Designing a minibinder against a Bacillaceae DUF2777 domain protein

How do you hold a surface that mixes greasy side chains, exposed backbone and acidic loops? Nonpolar groups favor burial, but any polar group buried with them needs a partner to replace the water it loses. That is the problem at this site on a DUF2777 domain-containing protein from Bacillaceae. The effects below are what a structure prediction model expects, so neither structures nor outcomes are measured, and real binding may differ.

Target sequence (possibly one domain of the protein): MSNIFRSNILKSQKRSYSEGTALFEEDTWFFFEIDAEEESELEFYLNHELKVYRDGEWMTGVLLEDGILVTPYERIRIENGDRIQIKKNILYSLENLLEEISDDAFHQFTTALNNLGYSIYDSIFCHNHLVFLGHQKIKEGVNFITFDNGVEVCAVQHHFTYYKKKRDRFEFTLSTGRRIVIESFNM

Starting binder: MLEELANLPIIQDPEARRFLRSVLEHILERMPSMSEEEQIRAMARFQDLFVSVAERDRERRRRRRQ

Predicted starting complex, target first:
């Protein structure tokens, strides 16, 4: 993945944080996300960007072990009951899929996705067939990705034909029946 | 491999989550014996089901908030 080009696009994606409360119980830090039915261990988010609400402002850093947040200026200990926002994970299978497609396909896909009101961080399901084809001379098939922006669900079918050149076709289908098709031919 | 199953916690209704998990597990178990066309059709049907369940789950959560 190209570092700067794709990194800038990912940084611009909406809804990239989950908000909730950090709680310390039985020698373990937990994250209680708003509206979630179950808590998660804060350790799941090690090395993620995290914001803690302190003295009327959000302080941003990177989460380390034992509830330590490292900012550019200092190390902060997260306290029991702190309001926090944590950078979401992109689904691992989706990350791998995005690494396999060209920069042009990545750009067209994310642009179409955002124009429909979805973010890469809205993904809720990804079946990545492409990664399992290995180093075959011809790779073709369909990947399945599903997004939920809190208002509507969008199904994406990613048809790929990778032989000599990469061809990518992304079919977006909203739950209302609206359909958008994007093609990329990377030369 | 089971990463797709790990994503199902996004569905908040535990009964709906269990249902989707069992369907997906069944499909994944049988995939090695399926042709490519069969695999694509199975995943397309699963995606349609997943969309339907996700929409119902969101509507369920909305109604609980009034």

The 66-residue binder begins with a loop lying along target L91, Y92 and I124 to H127. Its second helix crosses the strands bearing target F125, F144 and V153. Residues are the binder's unless marked as the target's.

Trial 1. N to E at position 7 and Q to E at position 12 leave the ranking about level with the start. Position 7 rests against target L91 either way. Q12 donates a hydrogen bond to the backbone of target E37, whereas E12 puts a negative charge near that acid. A new salt bridge between R58 and target D148 may compensate. Neither substitution is kept.

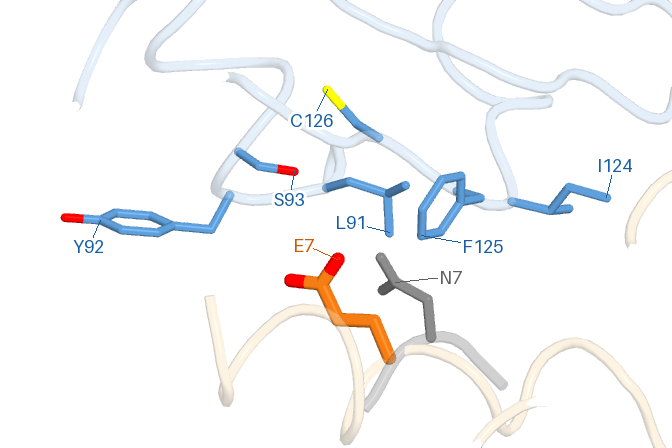
N to E at position 7 near target L91, Y92 and S93, with the old side chain gray, the new one orange and target residues blue. Here and below, any dashes link polar atoms that lie close in one sampled model; the text goes by what most predictions agree on, which may be fewer bonds.

Trial 2. L to W at position 2, with N to E at position 7, is predicted to strengthen binding. Neither residue at position 2 makes steady contact. E7 now reaches beyond target L91, hydrogen bonding to the backbone of target Y92 and S93 and to the S93 side chain. R58 again pairs with target D148. E7 lacks these bonds in trial 1, so its partner substitution may influence how the loop sits. Both carry forward.

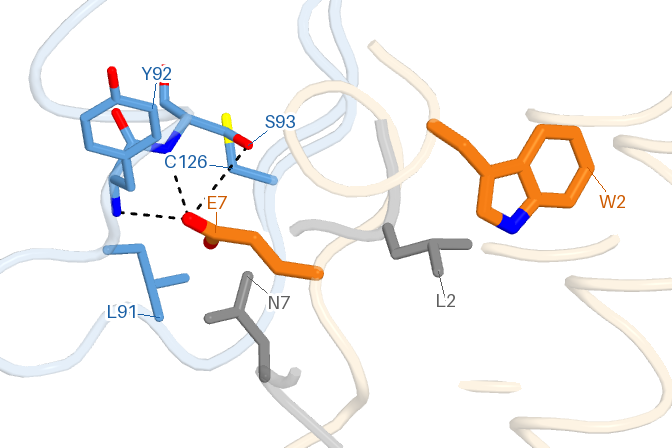
L to W at position 2 and N to E at position 7 near target L91, Y92 and S93, with the old binder laid onto the new pose.

Trial 3. With V to S at position 51 and R to L at position 60, the design ranks far worse than the best design so far. The second helix loses both V51's nonpolar contact with target V153 and R60's salt bridge to target E37, and the binder sits differently. Neither replacement finds a steady partner, and either loss could be responsible.

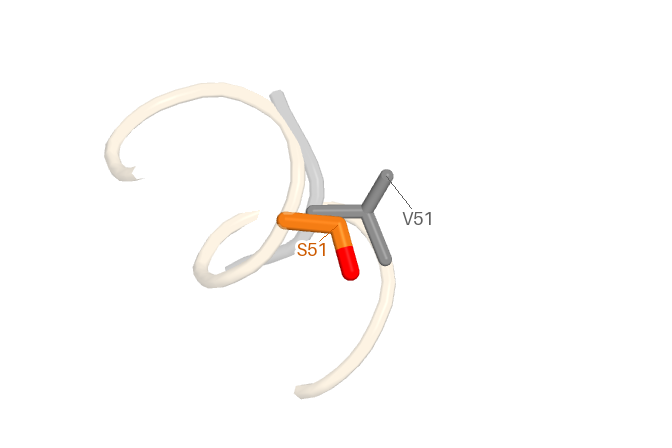
V to S at position 51, with the old binder laid onto the new pose and no target residue near enough to draw.

Trial 4. P to G at position 14 plus M to L at position 43 is predicted to be very harmful. M43 lies against target F125, H127 and F144, but the shorter, branched leucine misses F125. Position 14 only grazes the target in either form, though glycine could loosen the start of the first helix.

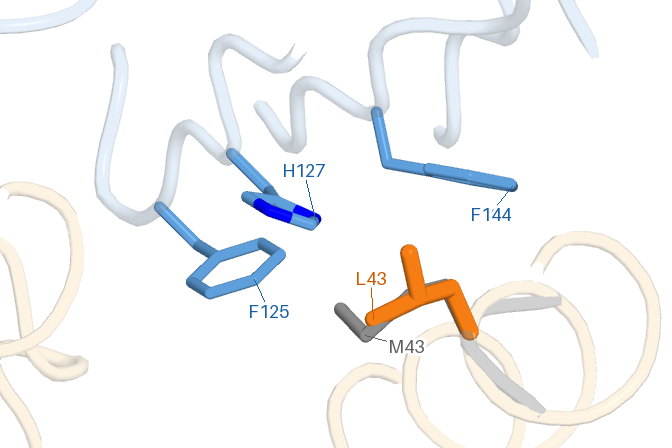
M to L at position 43, with target F125, H127 and F144.

Trial 5. After E to T at position 7 and R to E at position 17, the modelled interface deteriorates. T7 gives up the hydrogen bonds to target Y92 and S93 and merely brushes target I124. Reversing the charge at position 17 removes a salt bridge to target E38. New packing of L24 on target F125 apparently cannot make up for this.

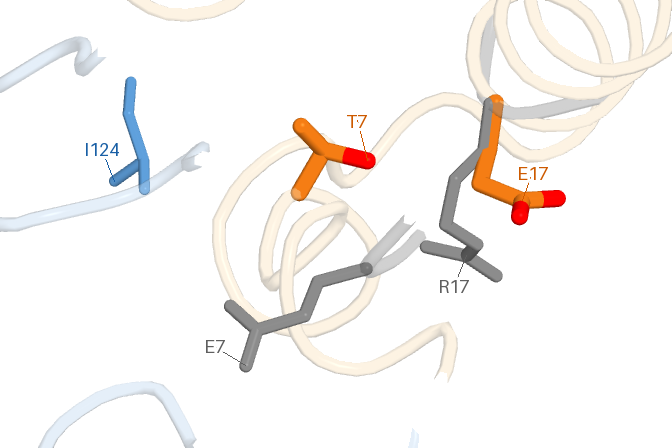
E to T at position 7 and R to E at position 17, with target I124 and the old binder laid onto the new pose.

Trial 6. Q to N at position 47 and E to Q at position 55 are predicted to weaken binding sharply. Q47 normally hydrogen bonds to target T146 and the backbone of target I145 and V156, while E55 bonds to target S175 and the backbone of target V153. Asparagine may be too short, and glutamine lacks the charge, but the variant has no reliable placement in which to check either idea.

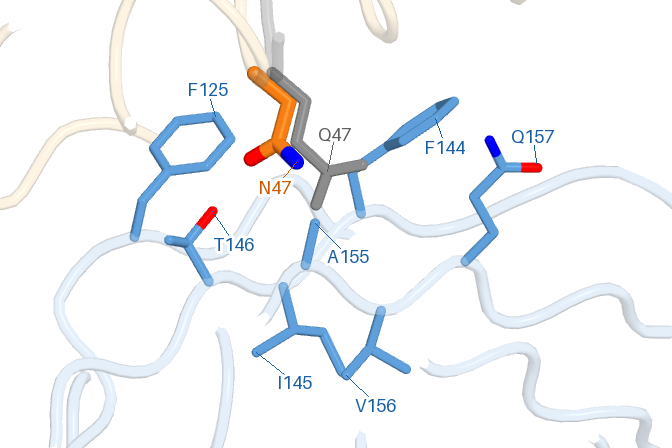
Q to N at position 47, with target F144, I145, T146 and V156.

Trial 7. For L to F at position 24 and V to K at position 51, the predicted effect is strongly negative. The model cannot place this binder with confidence. Lysine brings a long, charged chain to where valine meets target V153, a plausible mismatch. Enlarging L24, which only skims target F125, could also disturb the packing.

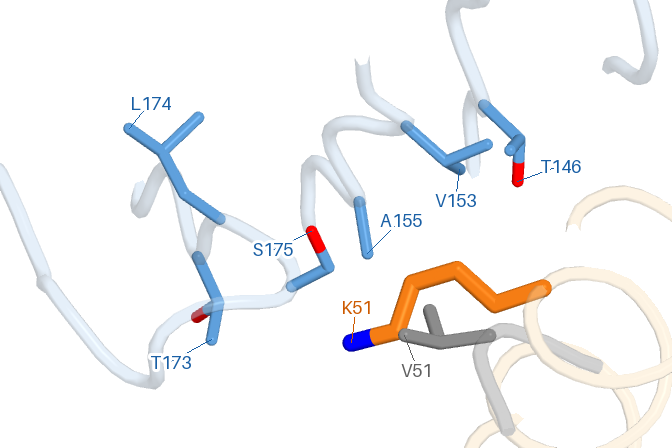
V to K at position 51, with target T146, V153 and A155.

Trial 8. F to L at position 50, with R to A at position 63, ranks better. Leucine keeps the contacts with target F125 and T146 but releases target I124. Meanwhile I10 forms a backbone hydrogen bond with target I124, and P9 settles against target F125, so the smaller side chain may make room for the loop. R58 loses its bridge to target D148, and position 63 has no steady contact before or after. This becomes the best design so far.

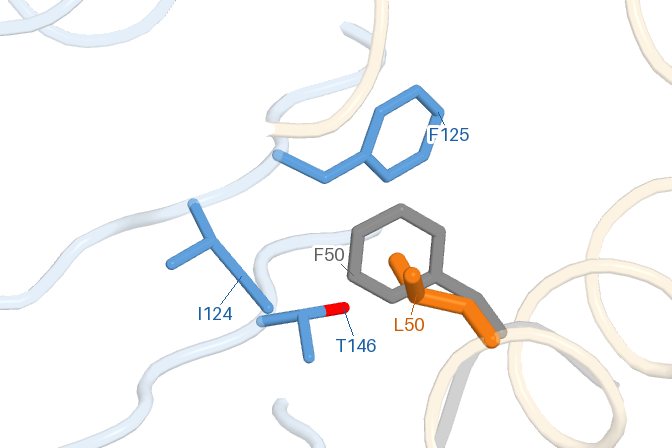
F to L at position 50, with target I124, F125 and T146.

Trial 9. Q to E at position 12 and S to D at position 52 are predicted to be harmless, with no clear benefit. Position 12 trades packing on target A36 for a hydrogen bond to the backbone of target E37, and position 52 stays out of contact. L5 and A6 gain contacts while E7 loses a bond to target S93, perhaps an even exchange. The pair is dropped.

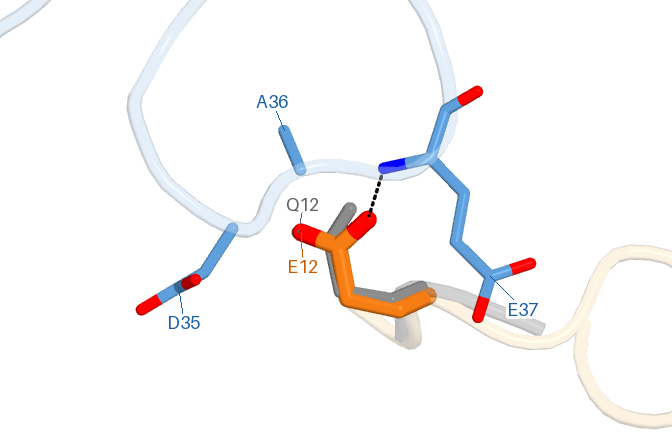
Q to E at position 12, with target D35, A36 and E37.

Trial 10. Making Q to R at position 47 and E to K at position 55 drops the design far down the ranking. No dependable pose emerges. Both original side chains can accept hydrogen bonds from the target backbone, whereas arginine and lysine side chains only donate, which may explain the result.

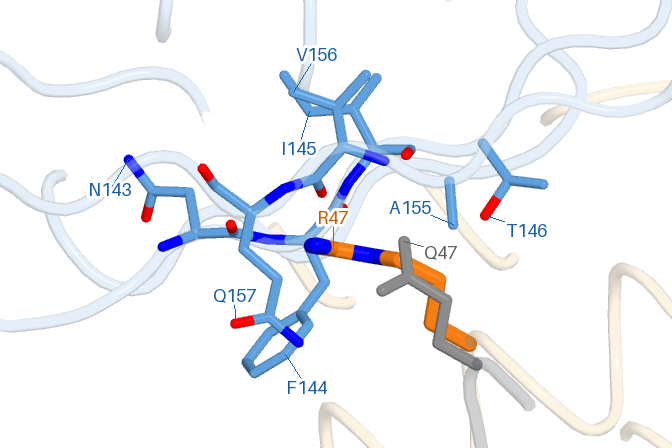
Q to R at position 47 near target I145, T146 and V156, with the variant laid onto the earlier pose.

Trial 11. D to G at position 13 and E to G at position 36 are predicted to weaken binding greatly. The pose changes, yet the lost contacts hardly explain why: D13 sits near the like-charged target E37, and E36 scarcely reaches target E140 and G141. The glycines, which make no steady contact, may leave the binder too flexible.

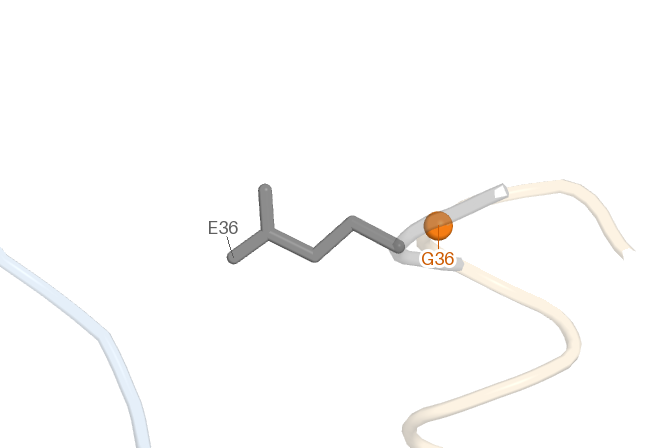
E to G at position 36, with the old binder laid onto the new pose and no target residue within drawing range.

Trial 12. With E to N at position 7 and E to G at position 37, the modelled interface improves. N7 leaves the bonds to target Y92 and S93 for the backbone of target I124 and C126, which suits an amide that both donates and accepts. L5 also gains a backbone bond to target N128. The starting N7 lacks these strand bonds, so context seems to matter. Binder position 37 has no steady contact either way, though removing an acid could ease repulsion from the target. Both substitutions stay.

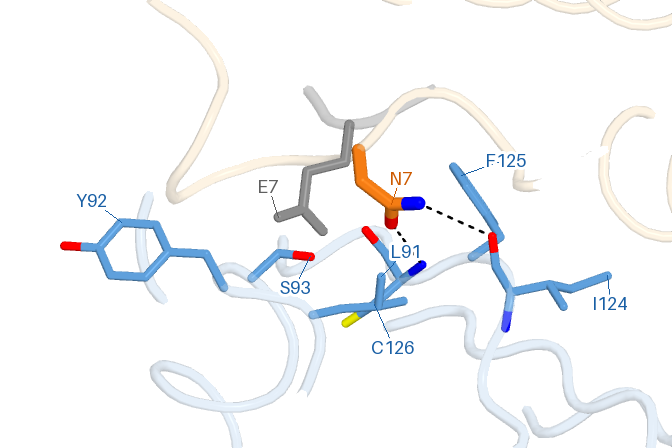
E to N at position 7, with target L91, I124, F125 and C126.

Trial 13. L to M at position 50 and V to A at position 51 rank much worse. M50 still meets target F125 and T146, and A51 still meets target V153, although alanine probably fills that space less well. In the loop, E4 shifts from target Y92 and V131 to target H127, displacing L5's contact there. Keeping the same partners at the substituted positions does not guarantee the same fit.

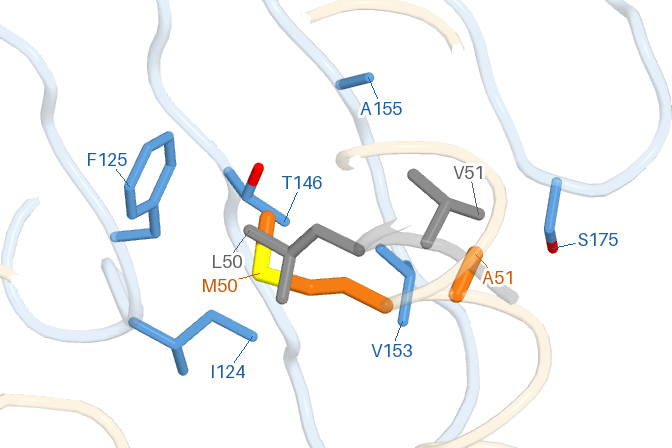
L to M at position 50 and V to A at position 51, with target F125, T146 and V153.

Trial 14. The predicted effect of Q to S at position 12 and Q to L at position 47 is heavily negative. In an altered pose, S12 loses touch with target A36 and E37. L47 packs against target A155 and T173, but its hydrocarbon side chain cannot reproduce glutamine's hydrogen bonds, a likely contributor.

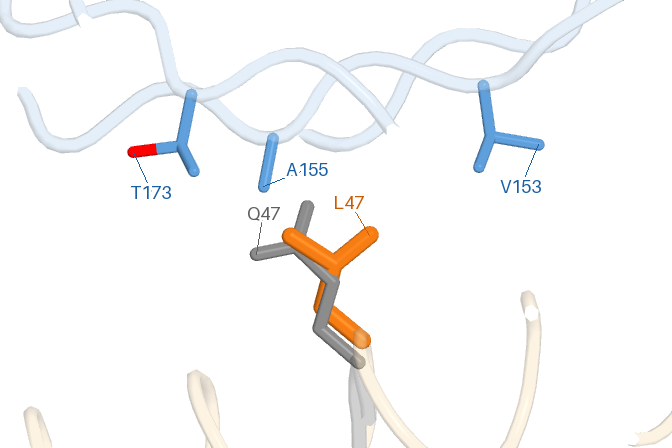
Q to L at position 47 near target V153, A155 and T173, with the old binder laid onto the new pose.

Trial 15. E to H at position 3, with E to Q at position 55, is predicted to be harmful. H3 stays on target Y92 and adds hydrogen bonds to target S93 through its backbone as the loop rearranges. Q55 loses the bonds to target V153 and S175, suggesting that a carboxylate is the better acceptor here.

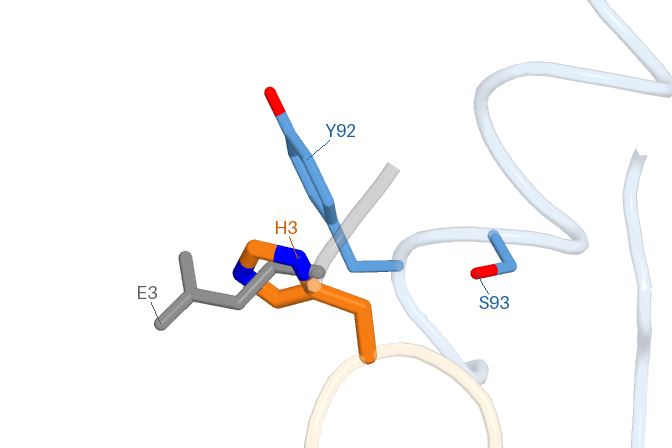
E to H at position 3, with target Y92 and S93.

The best design overall comes from trial 12. It ranks far better than the start and has a confidently predicted interface. It carries W2, G37, L50 and A63, with position 7 back at asparagine.

Final binder: MWEELANLPIIQDPEARRFLRSVLEHILERMPSMSEGEQIRAMARFQDLLVSVAERDRERRRARRQ

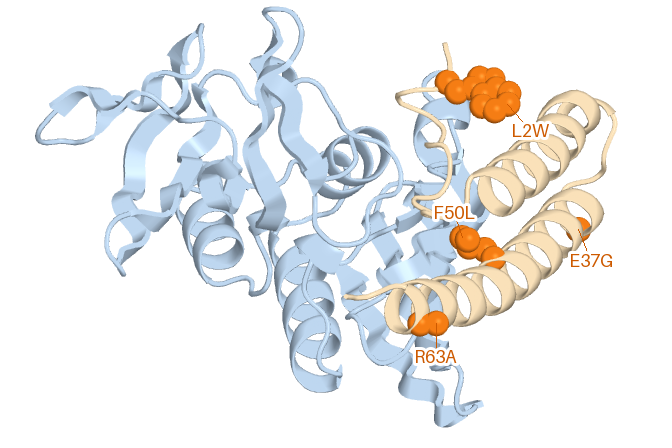
The final complex, with the target pale blue, the binder pale orange and side chains that differ from the start as orange spheres.

So what does this target want? The predictions favor a nonpolar helix face over target F125, F144 and V153, with flexible M43, medium-sized L50 and branched V51. They favor an amide of glutamine's length at position 47 and a carboxylate at position 55 to meet the target backbone. The opening loop does best with backbone bonds from L5 and I10 and a hydrogen-bonding side chain at position 7, where N or E can serve depending on context. Arginines at positions 17, 60, 61, 64 and 65 complement the target's acidic loops.

The predictions disfavor shrinking or charging position 51, replacing Q47 or E55, removing the salt bridges at positions 17 and 60, and adding glycines at positions 13, 14 or 36, although G37 is tolerated. Every trial changes a pair of residues, so these preferences are inferences, best supported at positions 47, 51 and 55, where several different substitutions point the same way.